Swapping side chains in a minibinder for 8-oxo-dGTP diphosphatase

The target was 8-oxo-dGTP diphosphatase from Ligilactobacillus equi.

Target sequence: MTNTQIRAVAAVIGDGQGRYLMGRRKTDRIAGGKWEFPGGKVEAGESLREALKREIWEELGDQVEIGNLVCSTINHDYPWGQVTISFFAASLSSHHLKQVAASEFIWDTPEKLLQLDVLPASRSVLEELNGG

Starting binder, 88 residues: EEEEEEEEEEEEEEEELEEKLKELEELAKGNPEAEEMYESLKEILKAGDWEELEEVMQWIAEHPDAFDEETLEKFAKNIMEIMPSLMV

Structure prediction before any mutation:
């Protein structure tokens, strides 16, 4: 029995004024049309923070300052391995974000973002940001 | 350049998902509980319902005799590879 470890990271990127960045999945993908925080899978040999910097550069074309976890890392242990996702507070380092767009992005308050069709894990994060 | 590769990888991931679903369907054939679980999995993936996906994983862990052990491991690992797509 091999023990598989799958790790993912996401950035809870704020603008310093109570708004956060979310992206929309293309409609023809798994969970298509739903909104999520930017992020992706951690590759072999990467730390969580290295993976997040790579993903943000790939998706947004920007450098990111990564803070602390927003909440406890979500961890699911199974007999065959584990799946984890870590949400980090983050801010973008440059002011030139808009020249790179992967798909559809929005900046809004948690209250407004909660009205979108948000992936469940991201919804839990938004609820925590909104004070419950 | 990287955007094209990323787009191609996403299309390849969808094709791989369909192949994994076909493999899971074949593994489930002849076992009514496994067939029901497979149909539920398809609906769960369409909806992006993380909590229901966890219930499928729990069912697999609690029913080690539903398939042979190697088949169950393949089933569970295929689902685990999909799970991050429902989280980020």
């Amino acid at each position: 029995m091999t023990n598989t470890q799958i790790r993912a990271v996401a950035a809870v990127i704020g603008d310093g004024q109570g708004r956060y960045l979310m992206g929309r999945r293309k409609t023809d993908r798994i969970a298509g049309g739903k909104w999520e925080f930017p992020g992706g899978k951690v590759e072999a040999g990467e730390s969580l923070r290295e993976a997040l910097k790579r993903e943000i550069w790939e998706e947004l074309g920007d450098q990111v300052e990564i803070g602390n976890l927003v909440c406890s890392t979500i961890n699911h242990d199974y007999p065959w391995g584990q799946v984890t996702i870590s949400f980090f507070a983050a801010s973008l380092s440059s002011h030139h974000l808009k020249q790179v767009a992967a798909s559809e992005f929005i900046w809004d308050t948690p209250e407004k973002l909660l009205q979108l069709d948000v992936l469940p894990a991201s919804r839990s994060v938004l609820e925590e940001l909104n004070g419950g | 350049e990287e955007e094209e590769e990323e787009e191609e990888e996403e299309e390849e991931e969808e094709e791989e998902l369909e192949e994994k679903l076909k493999e899971l369907e074949e593994l489930a054939k002849g076992n009514p509980e496994a067939e029901e679980m497979y149909e539920s999995l398809k609906e769960i993936l369409k909806a992006g319902d993380w909590e229901e996906l966890e219930e499928v994983m729990q069912w697999i862990a609690e029913h080690p005799d539903a398939f042979d052990e190697e088949t169950l491991e393949k089933f569970a690992k295929n689902i685990m590879e999909i799970m991050p797509s429902l989280m980020v």

Every structure and every effect on binding here is a computed prediction, at best a reasonable guess, and none was measured.

1. Following E3I+L45M+M80Y, the complex showed severely impaired predicted binding relative to the baseline, meaning the best design so far. The variant could not be placed reliably on the target. In the starting binder, E3 had no lasting contact and L45 only grazed the target's I30 and A31, but M80 nestled among target residues T4, Y78, W80, G81, Q82 and V83. A rigid ring in that snug site was the natural suspect, although three simultaneous swaps left the blame uncertain.

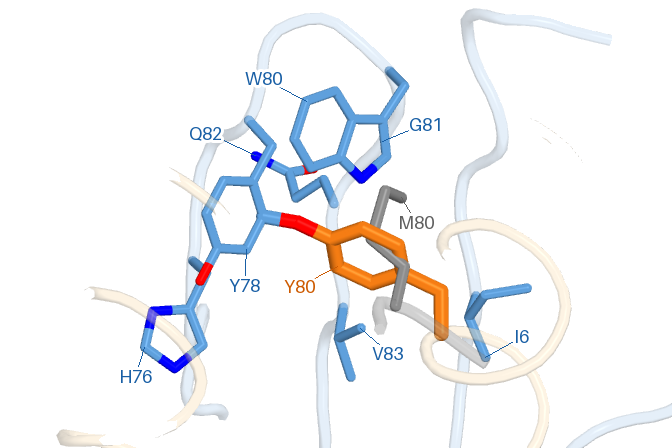
M80Y near target residues Y78, W80 and V83, with the old side chain gray, the new one orange and the target's residues blue. In every panel, a dashed line is a polar contact in that particular model; the discussion ignores those that don't recur across predictions.

2. When we assessed E69G+M83R, the binder was predicted to underperform the baseline, and its position on the target became uncertain. Binder E69 had made no regular contact, whereas M83, also in helix 4, had rested on the target's Y78 and V83. Arginine may have brought a charge into a greasy patch, or glycine may have loosened the helix.

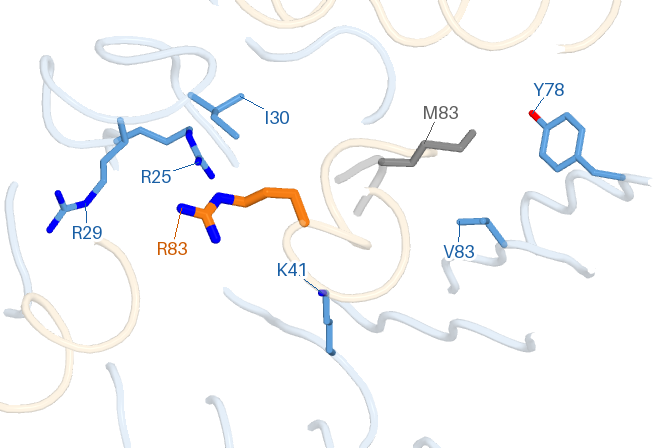
M83R, laid onto the earlier design's pose, with target residues including Y78 and V83.

3. In terms of predicted binding, M57Y+I82K was a long step backward, with no dependable pose to inspect. M57, in the binder's helix 3, had lain against the target's Y78 and W80, while I82 only brushed the target's I30. Tyrosine may have fitted those rings less well than flexible methionine, and lysine may have disturbed the binder's own packing.

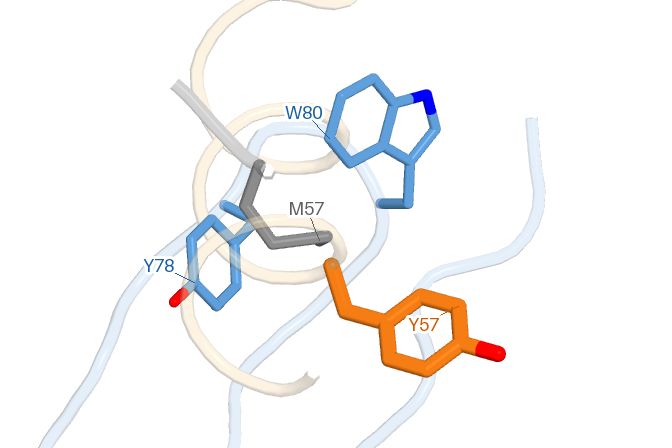
M57Y, laid onto the earlier design's pose, beside target residues Y78 and W80.

4. Against the baseline, the A47G variant roughly tied on predicted affinity. The backbone of A47, in binder helix 2, had hydrogen-bonded to the target's K34, which glycine scarcely reached. Meanwhile binder K77 picked up a contact with the target's T4. The bond to K34 seemed dispensable, and the starting design remained the baseline.

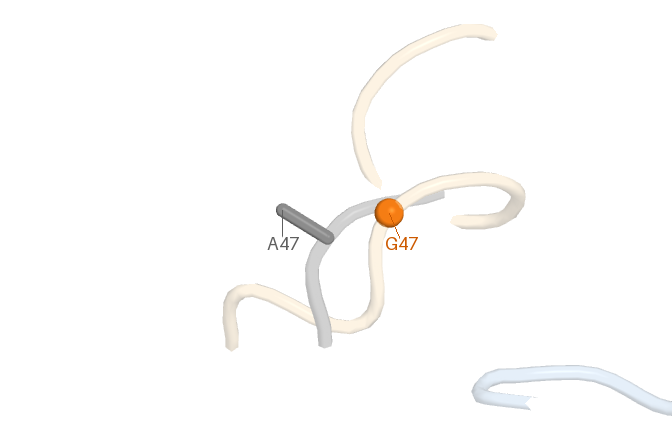
A47G, with no target residue close enough to be drawn.

5. The computed binding verdict on M80Y+E81D was much worse, and no convincing complex emerged. Binder E81 had touched the target's I6 and offered a backbone hydrogen bond to its K41. Shortening it could have contributed, but this second large loss involving M80Y strengthened the suspicion that tyrosine did not suit the methionine's site.

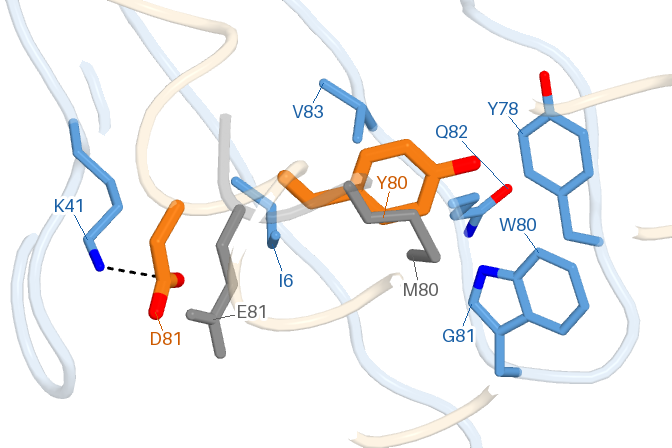
M80Y+E81D with target residues including I6, K41, Y78 and W80.

6. Following E14D+P84N, modelled binding was badly impaired, and the binder found no well-defined position. Its E14 had only skimmed the target's D28 and R29, but its P84 had sat against the target's I6, K41 and V83. Trading that compact nonpolar ring for a polar amide was the likelier cause, though it was not tested alone.

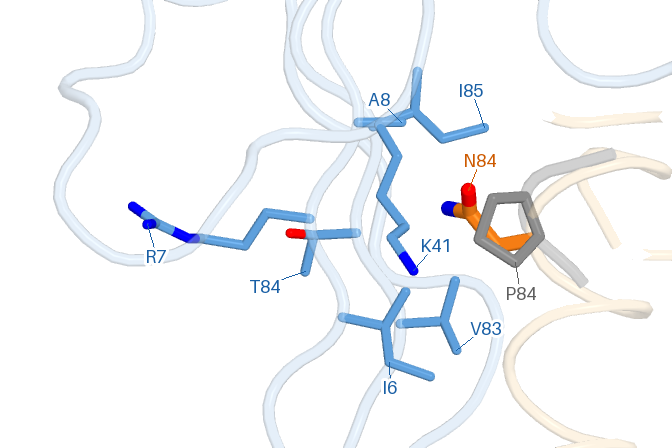
P84N with target residues including I6, K41 and V83.

7. With E81L, the binder was predicted to perform like the baseline. Leucine kept both the contact with the target's I6 and the backbone bond to K41, suggesting that the acid was unnecessary. Elsewhere, binder E10 gained a salt bridge to target K26 and binder L72 reached target W80, while A47 lost its bond to K34. The swap was not kept.

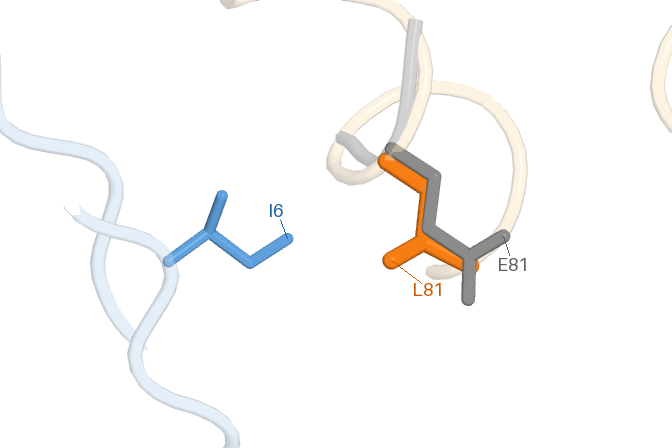
E81L beside target residue I6.

8. In terms of predicted binding, E81Y was an improvement, and it became the new baseline. Tyrosine gave up the contact with the target's I6, kept the backbone bond to K41 and now also leaned against that lysine. An aromatic face can cover a lysine's hydrocarbon stem, which might explain why tyrosine helped where leucine had not.

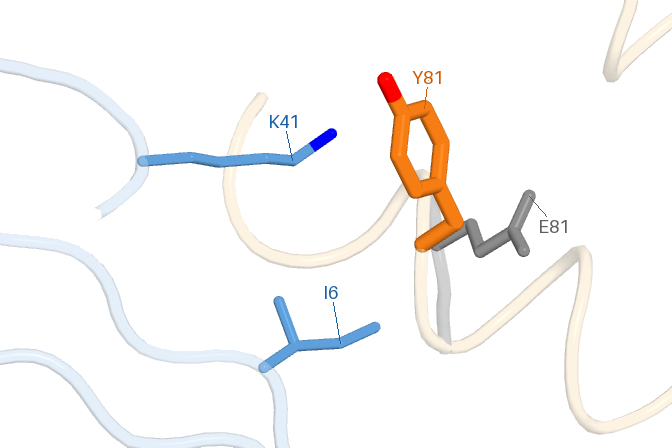
E81Y with target residues I6 and K41.

9. Against this baseline, the E9D+E73P+K77P variant lost on predicted affinity. D9 escaped the repulsion between binder E9 and target E58, but both prolines abandoned the target's W80, on which E73 and K77 had rested. Binder M83 also left target V83, and S85 lost its backbone bond to target R25. Two prolines probably distorted helix 4, outweighing a new salt bridge from binder E6 to target K98.

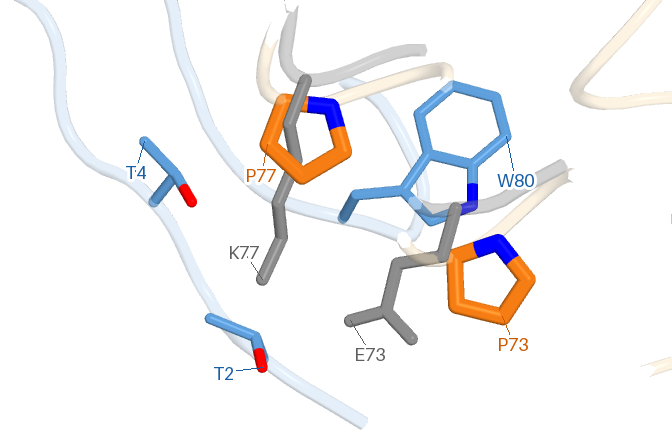
E73P+K77P with target residues T2, T4 and W80.

10. The computed binding verdict on E6F+E9A was steady. In binder helix 1, E6 had touched the target's E58, and phenylalanine spread across E58, E59, L60 and G61. Alanine removed the charge conflict at position 9, but another appeared between binder E13 and target E59. Wider contact on this acidic surface brought no evident benefit, and the baseline stood.

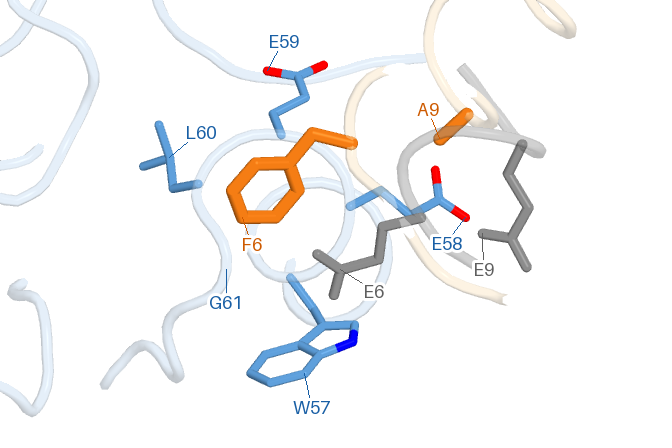
E6F+E9A, with the old binder laid onto the new pose, near target residues W57 through G61.

11. Following S85V+L86M, the complex showed improved predicted binding, and both swaps were carried forward. Binder position 85 exchanged a backbone bond to the target's R25 for nonpolar contact with I30, which M86 touched as leucine had. Binder E14 now formed a salt bridge with R25, and P84 reached the target's A8. Better enclosure of I30 was a plausible reason, though neither swap could claim the credit alone.

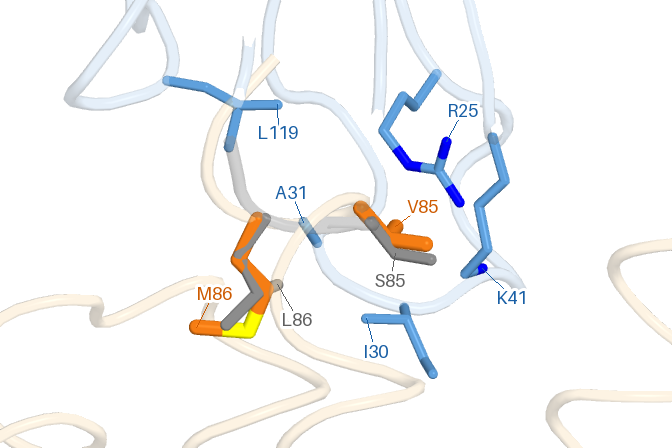
S85V+L86M with target residues including R25, I30 and A31.

12. When we assessed M57F+M80A+M87V, the binder fell far below the baseline in predicted binding and had no trustworthy pose. Binder M57 and M80 had both gripped the target's Y78 and W80. M87 had lain on the target's H76 and I85, with a backbone bond to A121. Alanine and valine probably left hollows, and phenylalanine may have fitted poorly, but the individual costs remained unknown.

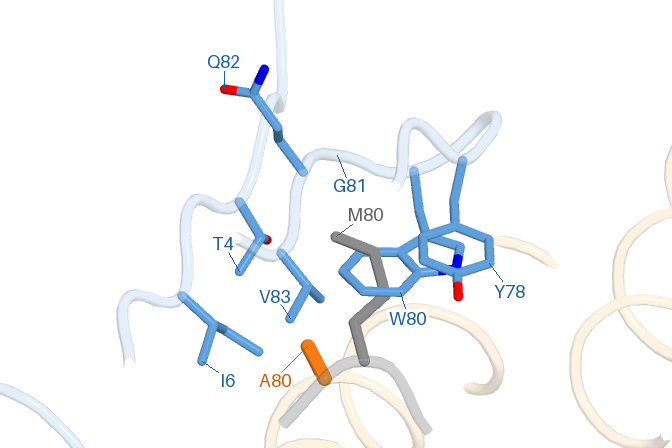
M80A with target residues including T4, Y78, W80 and V83.

13. In terms of predicted binding, L45V+W50F+V88M was a step forward and gave us a new baseline. V45 stayed on the target's I30 but lost leucine's backbone bond to A31, and F50 retained tryptophan's contacts with target H76 and P120. The largest change was at the binder's tip. V88 had been held by a backbone bond to target S122, whereas M88 added another and reached the target's A8, A10, G39, G40 and I85. Filling that recess looked the likeliest source of the gain, although no variant isolated it.

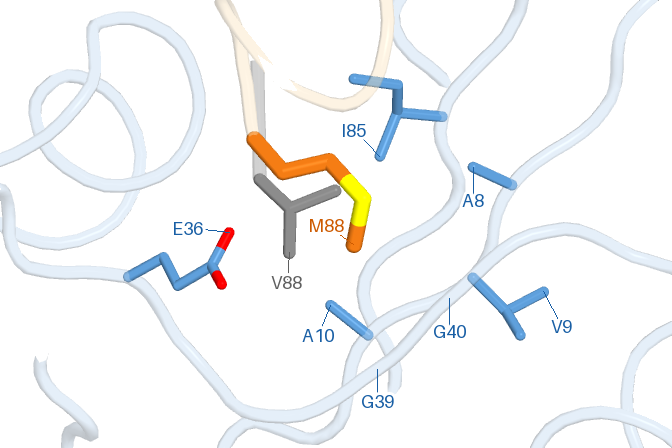
V88M with target residues including A8, A10, G39, G40 and I85.

14. Against the baseline, the E6R+E10Q+E11I variant about tied on predicted affinity and was set aside. Binder position 6 moved from the target's E58 and E59 to a broader patch, hydrogen-bonding to the backbone of W57 and E58. Q10 exchanged a salt bridge with target K26 for contact with V100 and A101, and I11 lost a faint touch on target R29. Binder E13 also came near the target's acidic E55 and E58, so gains and losses may have cancelled.

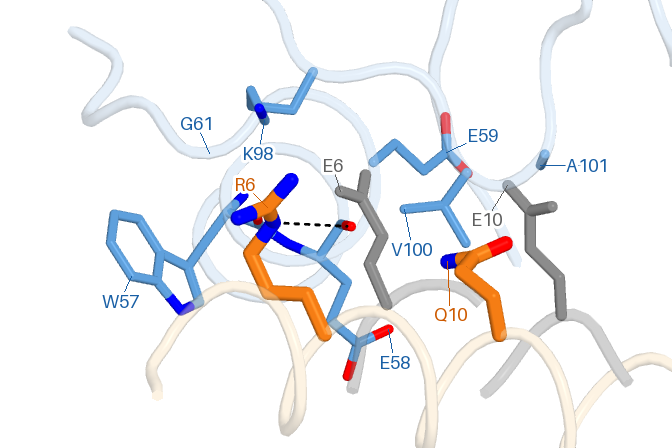
E6R+E10Q with target residues including W57, E58, V100 and A101.

15. The computed binding verdict on E18W+V45A was improved, and the pair joined the baseline. Binder E18 had lacked a steady partner, but tryptophan reached the target's I30. A45 still touched I30 and restored the backbone bond to target A31, while binder E14 regained a salt bridge with target R25 that had lapsed in variant 13. Together, the larger and smaller side chains may have seated this target loop more closely.

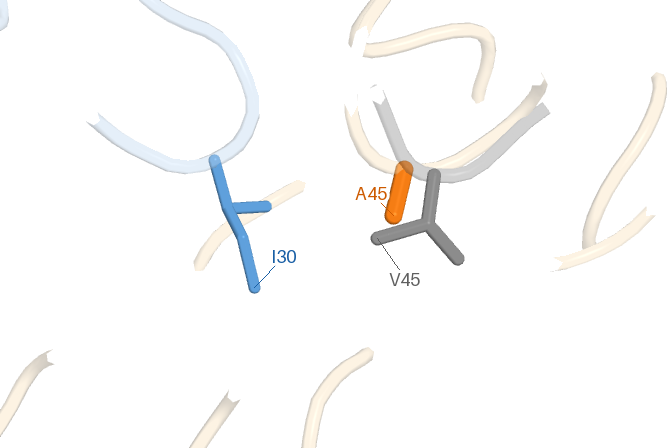
V45A beside target residue I30.

16. Following M86Y, predicted binding was severely impaired, and the baseline was retained. Tyrosine still touched the target's I30, but binder A45 lost both its contact with I30 and its backbone bond to A31, and binder P84 left target A8. A new contact between binder M87 and target V83 did not compensate. Since leucine and methionine had both been accommodated, the bulky ring probably pushed the loop away from its other partners.

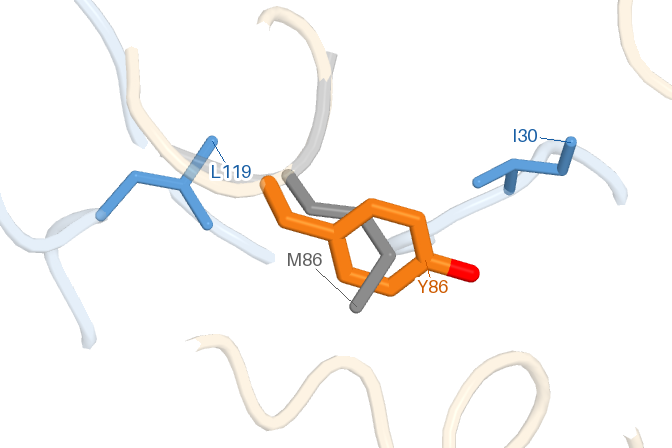
M86Y with target residues I30 and L119.

The best design overall was variant 15, which carried E18W+L45A+W50F+E81Y+S85V+L86M+V88M. Its modelled interface was a confident one, and it was predicted to bind far better than the start.

Final binder: EEEEEEEEEEEEEEEELWEKLKELEELAKGNPEAEEMYESLKEIAKAGDFEELEEVMQWIAEHPDAFDEETLEKFAKNIMYIMPVMMM

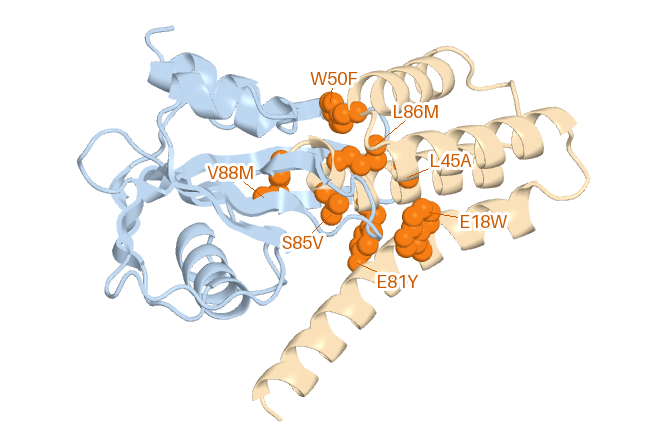
The whole final complex, with the target pale blue, the binder pale orange and the side chains that differ from the start as orange spheres.

So what did this target want? The predictions favored a largely nonpolar grip from binder helices 3 and 4. Flexible methionines at binder positions 57, 80 and 83 fitted around the target's Y78, W80 and V83, with P84 against target I6 and K41, and M87 against target H76 and I85. Every variant that replaced one of these fared worse, though always with other swaps present. The predictions also favored tyrosine at binder position 81, beside the target's K41, and designs with a long nonpolar side chain at 88, reaching target A10 and G39. Either aromatic residue tried at binder position 50 covered target H76 and P120.

Around the target's I30, the favored arrangement was a nonpolar collar of binder L17, W18, a small A45, V85 and a flexible M86. Binder E10 and E14 supplied acids for the nearby target residues R25, K26 and R29, while extra contact near the target's E58 offered no predicted gain.

The clearest thing to avoid was tyrosine at binder position 86. With less certainty, the predictions also argued against rings at 57 and 80, shrinking 80 or 87, charged or polar side chains at 83 and 84, and new prolines where helix 4 passed the target's W80.